# A nanobody against prophage P2a protein 33

The surface covered by this nanobody lay on prophage P2a protein 33, from Bacilli. It comprised the side of a helix, neighbouring loops and a small part of a strand, and it mixed aromatic and aliphatic side chains with polar and charged ones.

Target sequence: MRAQKKPVVIEYEVFQDTVTCFNALQDKLRLDPLRVSYHDPDHPILKIETLEGTMTANIGDYIIKGVRGELYPCKPDIFKQTYDLLD

Starting nanobody, 121 residues: EVQLLESGGGEVQPGGSLRLSCAASGFTGSTIAESWYRQAPGKQREWVSTIFWNGGTDYAESVKGRFTISRDNAKNTLYLQMSSLRAEDTAVYYCAARASRAGSDPLRTYWGQGTLVTVKP

The predicted pose of the binder on its target:
Amino acid sequence: MRAQKKPVVIEYEVFQDTVTCFNALQDKLRLDPLRVSYHDPDHPILKIETLEGTMTANIGDYIIKGVRGELYPCKPDIFKQTYDLLD
Amino acid sequence: EVQLLESGGGEVQPGGSLRLSCAASGFTGSTIAESWYRQAPGKQREWVSTIFWNGGTDYAESVKGRFTISRDNAKNTLYLQMSSLRAEDTAVYYCAARASRAGSDPLRTYWGQGTLVTVKP
Repeated sequence: MRAQKKPVVIEYEVFQDTVTCFNALQDKLRLDPLRVSYHDPDHPILKIETLEGTMTANIGDYIIKGVRGELYPCKPDIFKQTYDLLD
Repeated sequence: EVQLLESGGGEVQPGGSLRLSCAASGFTGSTIAESWYRQAPGKQREWVSTIFWNGGTDYAESVKGRFTISRDNAKNTLYLQMSSLRAEDTAVYYCAARASRAGSDPLRTYWGQGTLVTVKP
């Protein structure tokens, strides 16, 4: 048996450790900026709390806000294969 | 030119307190985070604490409740208040700033030269 997934529109940001990105994460996706780890100063990591636990994103990963407001990281190549940009 | 200069290190007895300072100069762009790291002789550099541009803070588990990071924006100075010091806190302490200068400039981490903290056995 086969099915086709209904199309949905999501919001996203690309993780970069810049003030512009942190403002966008806070204002548009409501992420707490305190979730960035600088344990390795050359490879900051964004920590995202999900129902299944803490996920992490590296610089360049896409942070997706799903239709129920859930946040997930997504690798750039997977995002490009999965979504069309509307803007 | 960007410069970070630490001060306030010295010798202290166990249980004692010290306040480290990091004076910043020459920054012309946005600074997103400022951090303290430490390195004991023969060991890898260890992250201690970070303060973000919006005032948020984070700490390594080993220093939570004993160390406090803060910033005086008027003096452009980062602080680390250390209390309940232990022998394992002995290290050279470095401040660092993560910043992009402007526009499309790449992010860079700027480092101080370090200040020595010695906690006597």

Residues are numbered sequentially along each chain, without an antibody numbering scheme. Nothing was measured: all structures and outcomes came from computational prediction.

At the start, the binder's Ile32 in CDR1 and Leu107 in CDR3 rested against target Asp17 and Thr18. In CDR2, Phe52 lay across target Leu34, Val36 and Tyr38, while the framework met the target loop from Tyr38 to Pro41. Each step altered the best design so far, the incumbent, and was judged against it.

## Step 1: F52Y and W53D

The F52Y, W53D mutant looked like a wash in the prediction, and the incumbent stayed. Binder Tyr52 hydrogen-bonded to the backbone of target Val36, while Asp53 gave up the tryptophan's packing against target Phe22 and Pro33. Binder Gly103 also gained backbone hydrogen bonds to target Val19 and Thr20, so gains and losses may have cancelled.

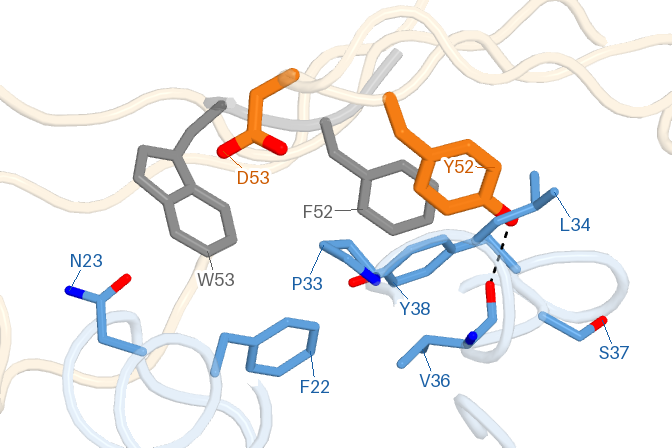
F52Y and W53D, with old side chains in gray, new ones in orange and target residues, including Phe22, Pro33 and Val36, in blue. The close-ups each come from a single predicted structure, whose polar contacts are dashed; only those that persist from model to model count as bonds in the text.

## Step 2: I32V and P106V

The predicted effect of I32V with P106V was better target engagement, and both were kept. One carbon smaller, binder Val32 touched target Phe22 instead of Asp17, Thr18 and Val19. Binder position 106 made no lasting contact before or after, although removing proline may have let CDR3 settle differently: neighbouring Asp105 now reached target Thr18. Neither change could be credited alone.

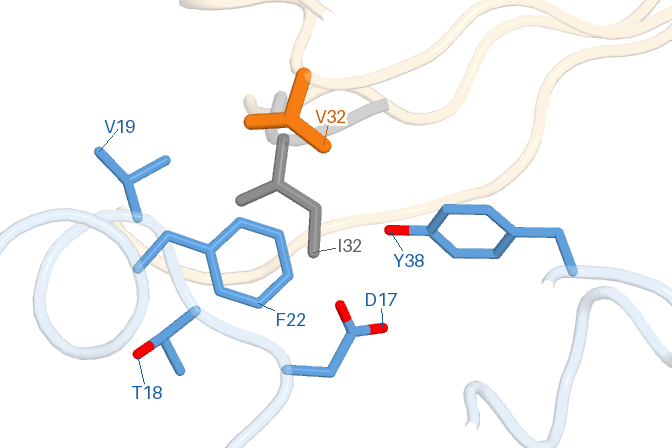
I32V beside target Asp17, Thr18, Val19 and Phe22.

## Step 3: N54D and D58E

For N54D with D58E, predicted binding was much higher, and the pair entered the incumbent. Binder Asn54 had only grazed target Gln26 and Leu34, whereas Asp54 formed a salt bridge with target Arg35. Binder Glu58 retained the bridge to target Lys47, perhaps more comfortably with its longer reach. CDR2 now presented two carboxylates to two basic residues.

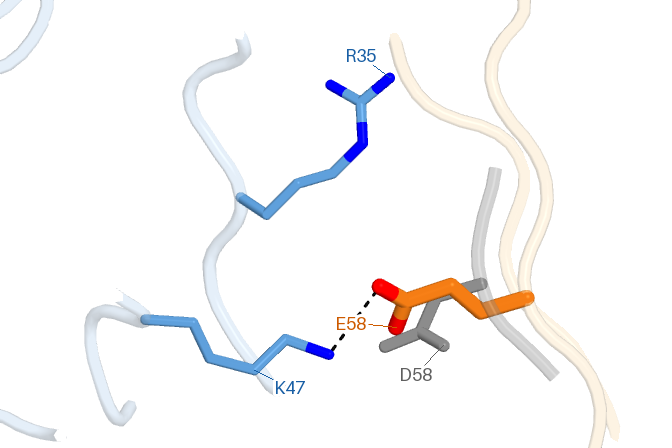
D58E with target Arg35 and Lys47.

## Step 4: E58T

The computed verdict on E58T was greatly reduced binding, so glutamate remained. Short and uncharged, binder Thr58 lost the bridge to target Lys47 and found no steady replacement. Binder Asp54 also came close to target Asp32, a meeting of like charges that may have added to the cost.

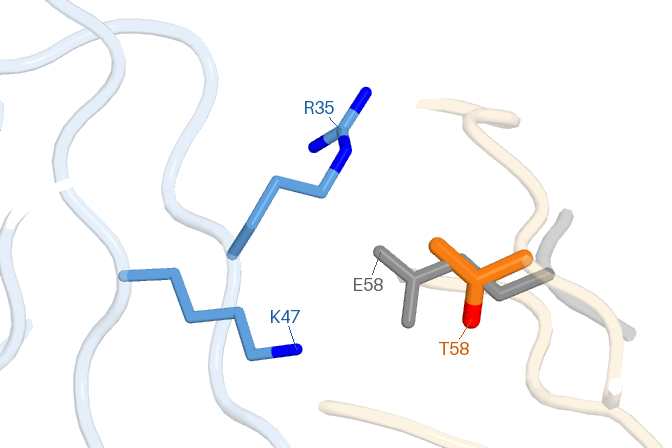
E58T with target Arg35 and Lys47.

## Step 5: W53T and L107Y

When the binder took on W53T and L107Y, predicted binding hardly moved, and neither was retained. Binder Trp53 by then only brushed target Gln26, leaving threonine little to lose. Binder Tyr107 preserved leucine's packing against target Asp17, Thr18, Val19 and Phe22 and added a backbone hydrogen bond to Asp17. Other contacts with target Val36 and Thr18 lapsed, but the patch seemed to accept an aromatic ring.

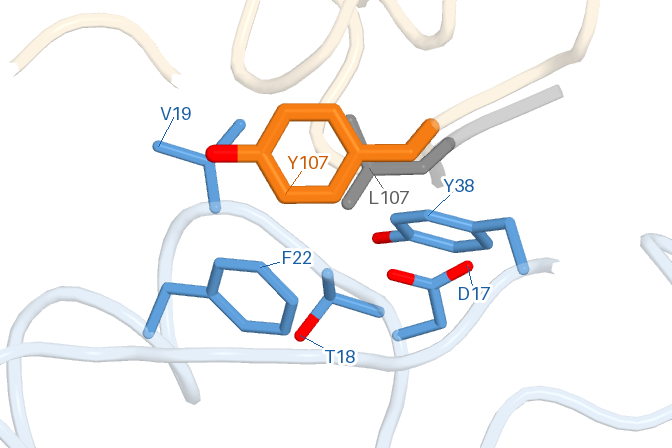
L107Y among target Asp17, Thr18, Val19 and Phe22.

## Step 6: F52Q

F52Q appeared to impair modelled binding and was dropped. Binder Gln52 still lay against target Arg35, but exchanged packing on target Val36 for a hydrogen bond to its backbone. A flexible amide must shed water to make such a bond, and it probably repaid less than the ring had provided.

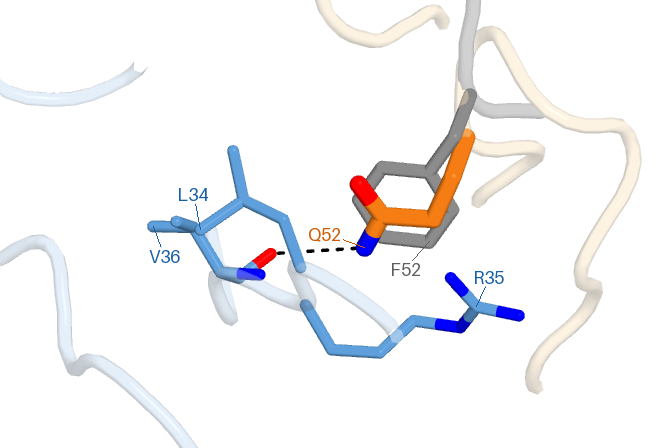
F52Q beside target Leu34, Arg35 and Val36.

## Step 7: D105S

The D105S mutant looked neither better nor worse in the model, so aspartate stayed. Binder Ser105 lost the contacts with target Thr18 and the packing on Thr20, yet preserved the hydrogen bonds to target Val19 and Thr20. Aspartate and serine both commonly cap the start of a helix, which suggested that small size and polarity mattered more here than charge.

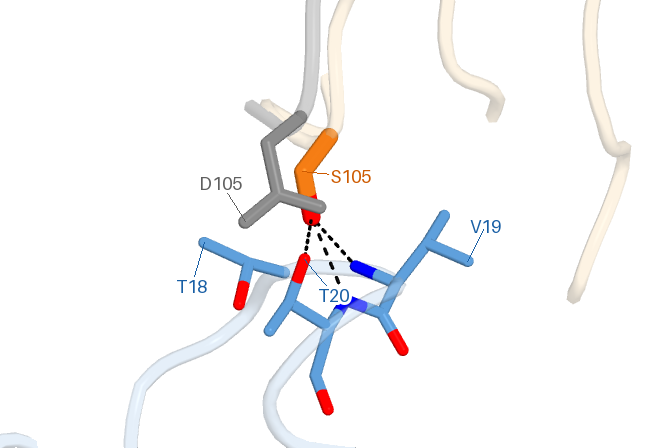
D105S with target Thr18, Val19 and Thr20.

## Step 8: R98V

The effect of R98V on predicted engagement was an improvement, and valine joined the incumbent. Binder Arg98, in CDR3, had made a salt bridge with target Asp17 and a hydrogen bond to the backbone of target Pro41. Valine surrendered both and kept only the packing against target Tyr38. The contacts did not explain the gain; possibly, confining and desolvating arginine had cost more than its bonds returned.

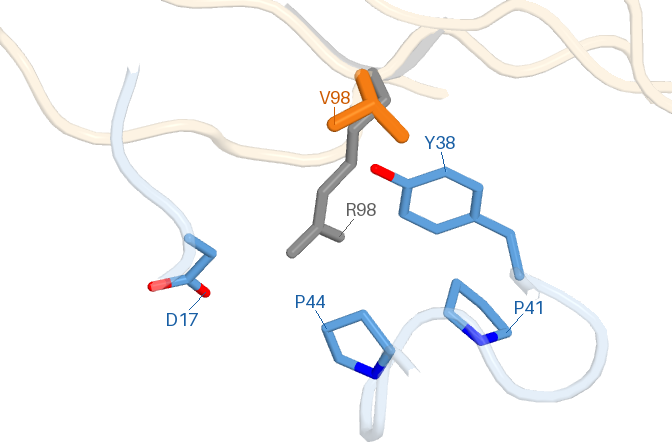
R98V near target Asp17, Tyr38 and Pro41.

## Step 9: D54N and V98K

For D54N with V98K, computed binding was lower, and the incumbent held. Binder Asn54 lost the bridge to target Arg35 and turned to target Asp32 and Pro33, while binder Phe52 also left Arg35. Binder Lys98 formed a bridge to target Asp17 and bonded to the backbone of Pro41. The two salt bridges were apparently not interchangeable.

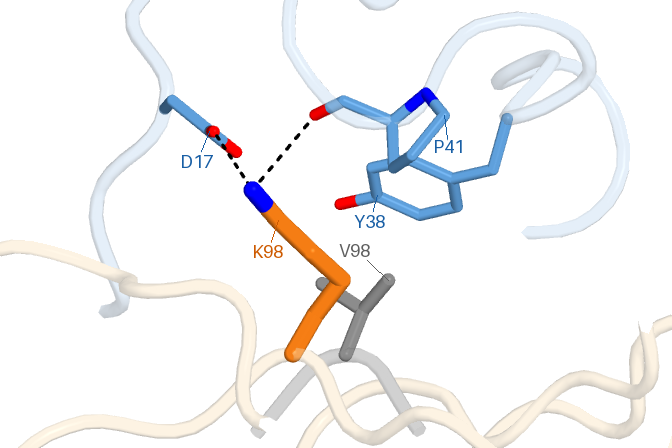
V98K near target Asp17, Tyr38 and Pro41.

## Step 10: D54N and V98R

The verdict on D54N with V98R was a steep fall in predicted binding, and both were discarded. Binder Asn54 merely skimmed target Leu34, and target Arg35 again lost its contacts with binder positions 54 and 52. Binder Arg98 recovered the bridge to target Asp17, but arginine had already fared worse than valine, so both changes may have contributed.

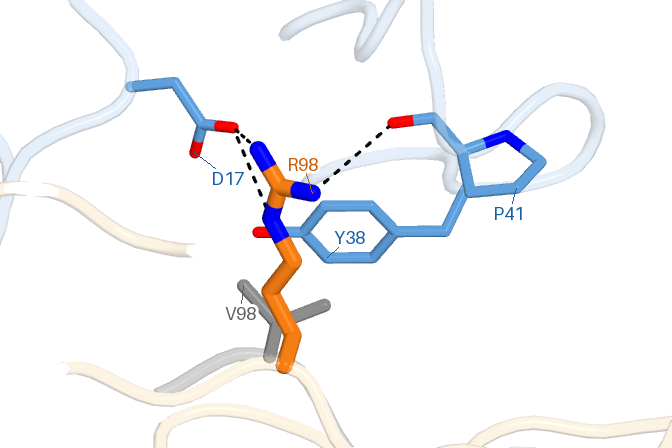
V98R near target Asp17, Tyr38 and Pro41.

## Step 11: F52Y and V98R

Giving the binder F52Y and V98R resulted in a predicted loss of binding, and neither was adopted. Like glutamine earlier, binder Tyr52 stayed against target Arg35 and traded packing on Val36 for a hydrogen bond to its backbone. Binder Arg98 again paired with target Asp17. Undoing step 8 could have accounted for the loss by itself, leaving tyrosine's part uncertain.

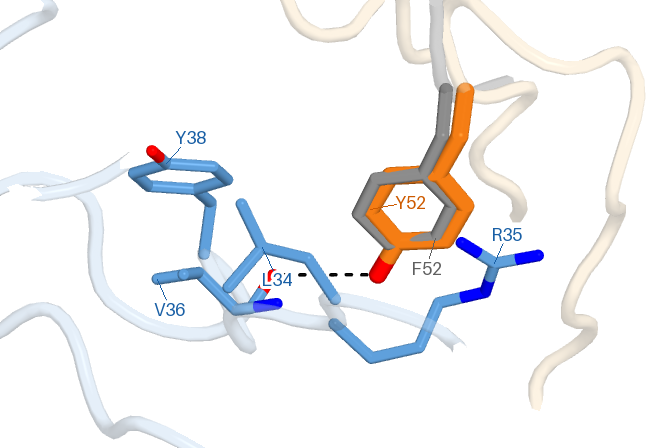
F52Y beside target Leu34, Arg35, Val36 and Tyr38.

## Step 12: D54N

D54N alone appeared to weaken modelled binding severely, so aspartate was retained. The nearly identical shape of asparagine made this largely a test of charge. The bridge to target Arg35 vanished, and binder Phe52, Trp53 and Asn54 settled against target Pro33, suggesting that the bridge also positioned CDR2. The loss had been milder alongside V98K, for reasons the contacts did not settle.

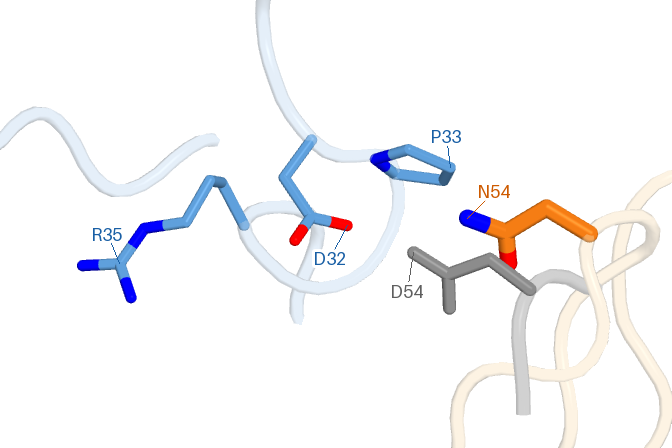
D54N with target Asp32, Pro33 and Arg35.

## Step 13: L107E

The L107E mutant looked like a major setback in the prediction and was rejected. Binder Leu107 had covered target Asp17, Thr18, Val19 and Phe22. The variant could not be placed reliably on the target, so its contacts were unknown. A carboxylate would plausibly have been repelled by Asp17 and poorly accommodated by the nonpolar side chains.

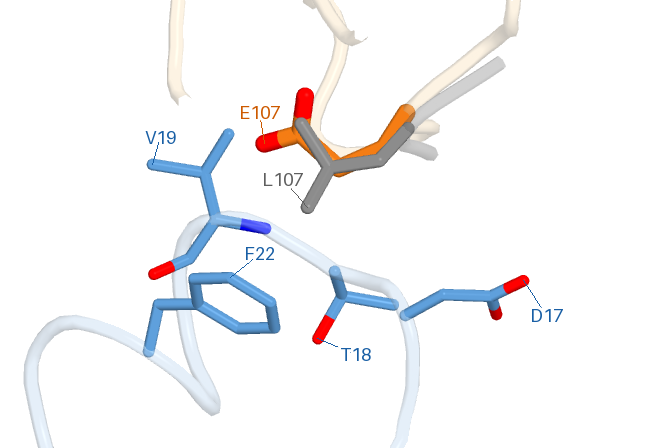
L107E laid onto the earlier design's pose, beside target Asp17, Thr18, Val19 and Phe22.

## Step 14: S30F and L107K

The computed effect of S30F with L107K was sharply reduced engagement, and the incumbent stood. In CDR1, Ser30 had scarcely reached target Val19, and Phe30 found no stable partner. Binder Lys107 gained a salt bridge with target Asp17 but lost the backbone bond to it, along with packing on target Thr18 and Val19. Together with step 13, this suggested a need for nonpolar coverage over either charge, although S30F may have shared the blame.

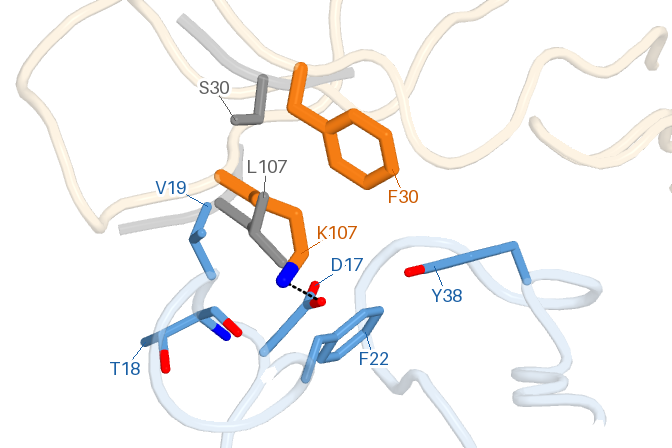
L107K and S30F with target Asp17, Thr18, Val19 and Phe22.

## Step 15: D105W

For D105W, predicted binding was far lower, and the change was set aside. Binder Trp105 kept the backbone-to-backbone bond with target Val19 and leaned on Thr20, but lost the other hydrogen bonds to both. The bulky indole presumably could not serve the start of the helix as aspartate and serine had.

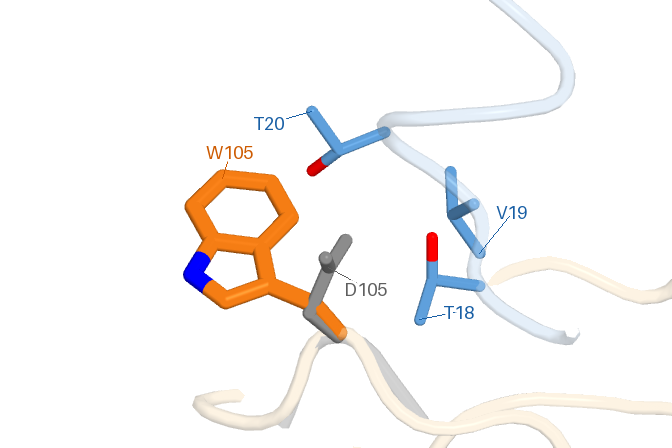
D105W with target Thr18, Val19 and Thr20.

## Step 16: E58Q

The modelled verdict on E58Q was much weaker binding, and glutamate stayed. Binder Gln58 lost the bridge to target Lys47 and made only glancing contact with target Arg35, Val36 and Ser37, while binder Phe52 slipped off Arg35. Because glutamine matches glutamate in length, the missing charge was the likeliest cause, as with threonine.

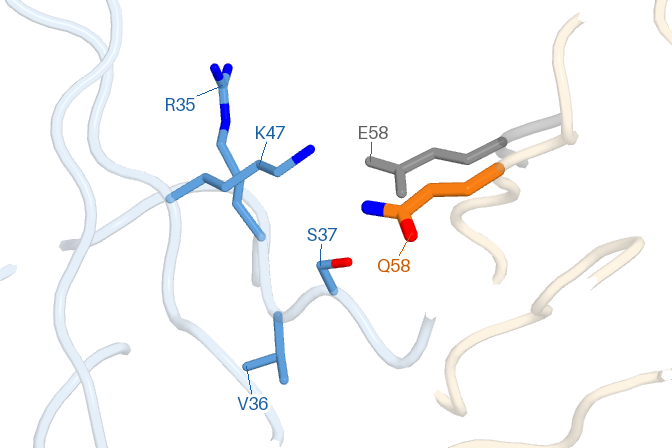
E58Q with target Arg35, Val36, Ser37 and Lys47.

## The resulting design and what the target favored

The best design was the incumbent from step 8, carrying I32V, N54D, D58E, R98V and P106V. It was predicted to bind far better than the start, with a confidently modelled interface.

Final sequence: EVQLLESGGGEVQPGGSLRLSCAASGFTGSTVAESWYRQAPGKQREWVSTIFWDGGTEYAESVKGRFTISRDNAKNTLYLQMSSLRAEDTAVYYCAAVASRAGSDVLRTYWGQGTLVTVKP

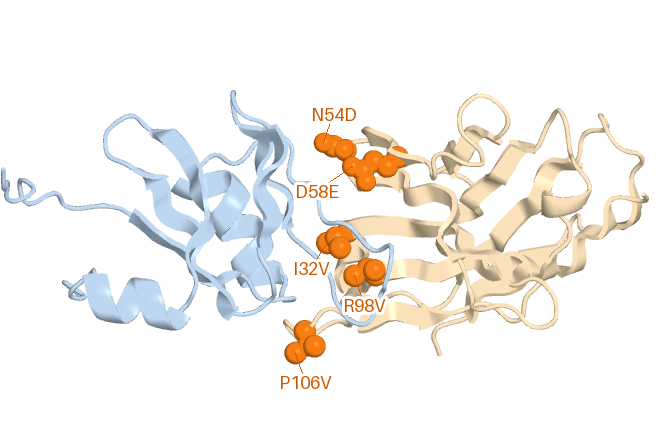
The final complex, with the target in pale blue, the binder in pale orange and side chains that differ from the start as orange spheres.

The predictions favored an acidic CDR2, with binder Asp54 facing target Arg35, binder Glu58 facing target Lys47, and a ring at binder position 52 against target Arg35 and Val36. In CDR3, they favored leucine at 107 over target Val19 and Phe22, with tyrosine apparently tolerated; aspartate or serine at 105 to bond with target Val19 and Thr20; and compact valine over arginine at 98, against target Tyr38. Binder Val32 met target Phe22, while the unvaried Ala33, Tyr37, Trp47 and Trp111 covered target Tyr38, His39 and Pro41. Binder Trp53 seemed dispensable, though it was only changed in pairs.

On the binder, the predictions argued against neutralizing 54 or 58, or placing glutamine at 52, a bulky ring at 105 or a charge at 107. Charge pairing was rewarded at target Arg35 and Lys47, whereas no step that added a salt bridge to target Asp17 improved predicted binding.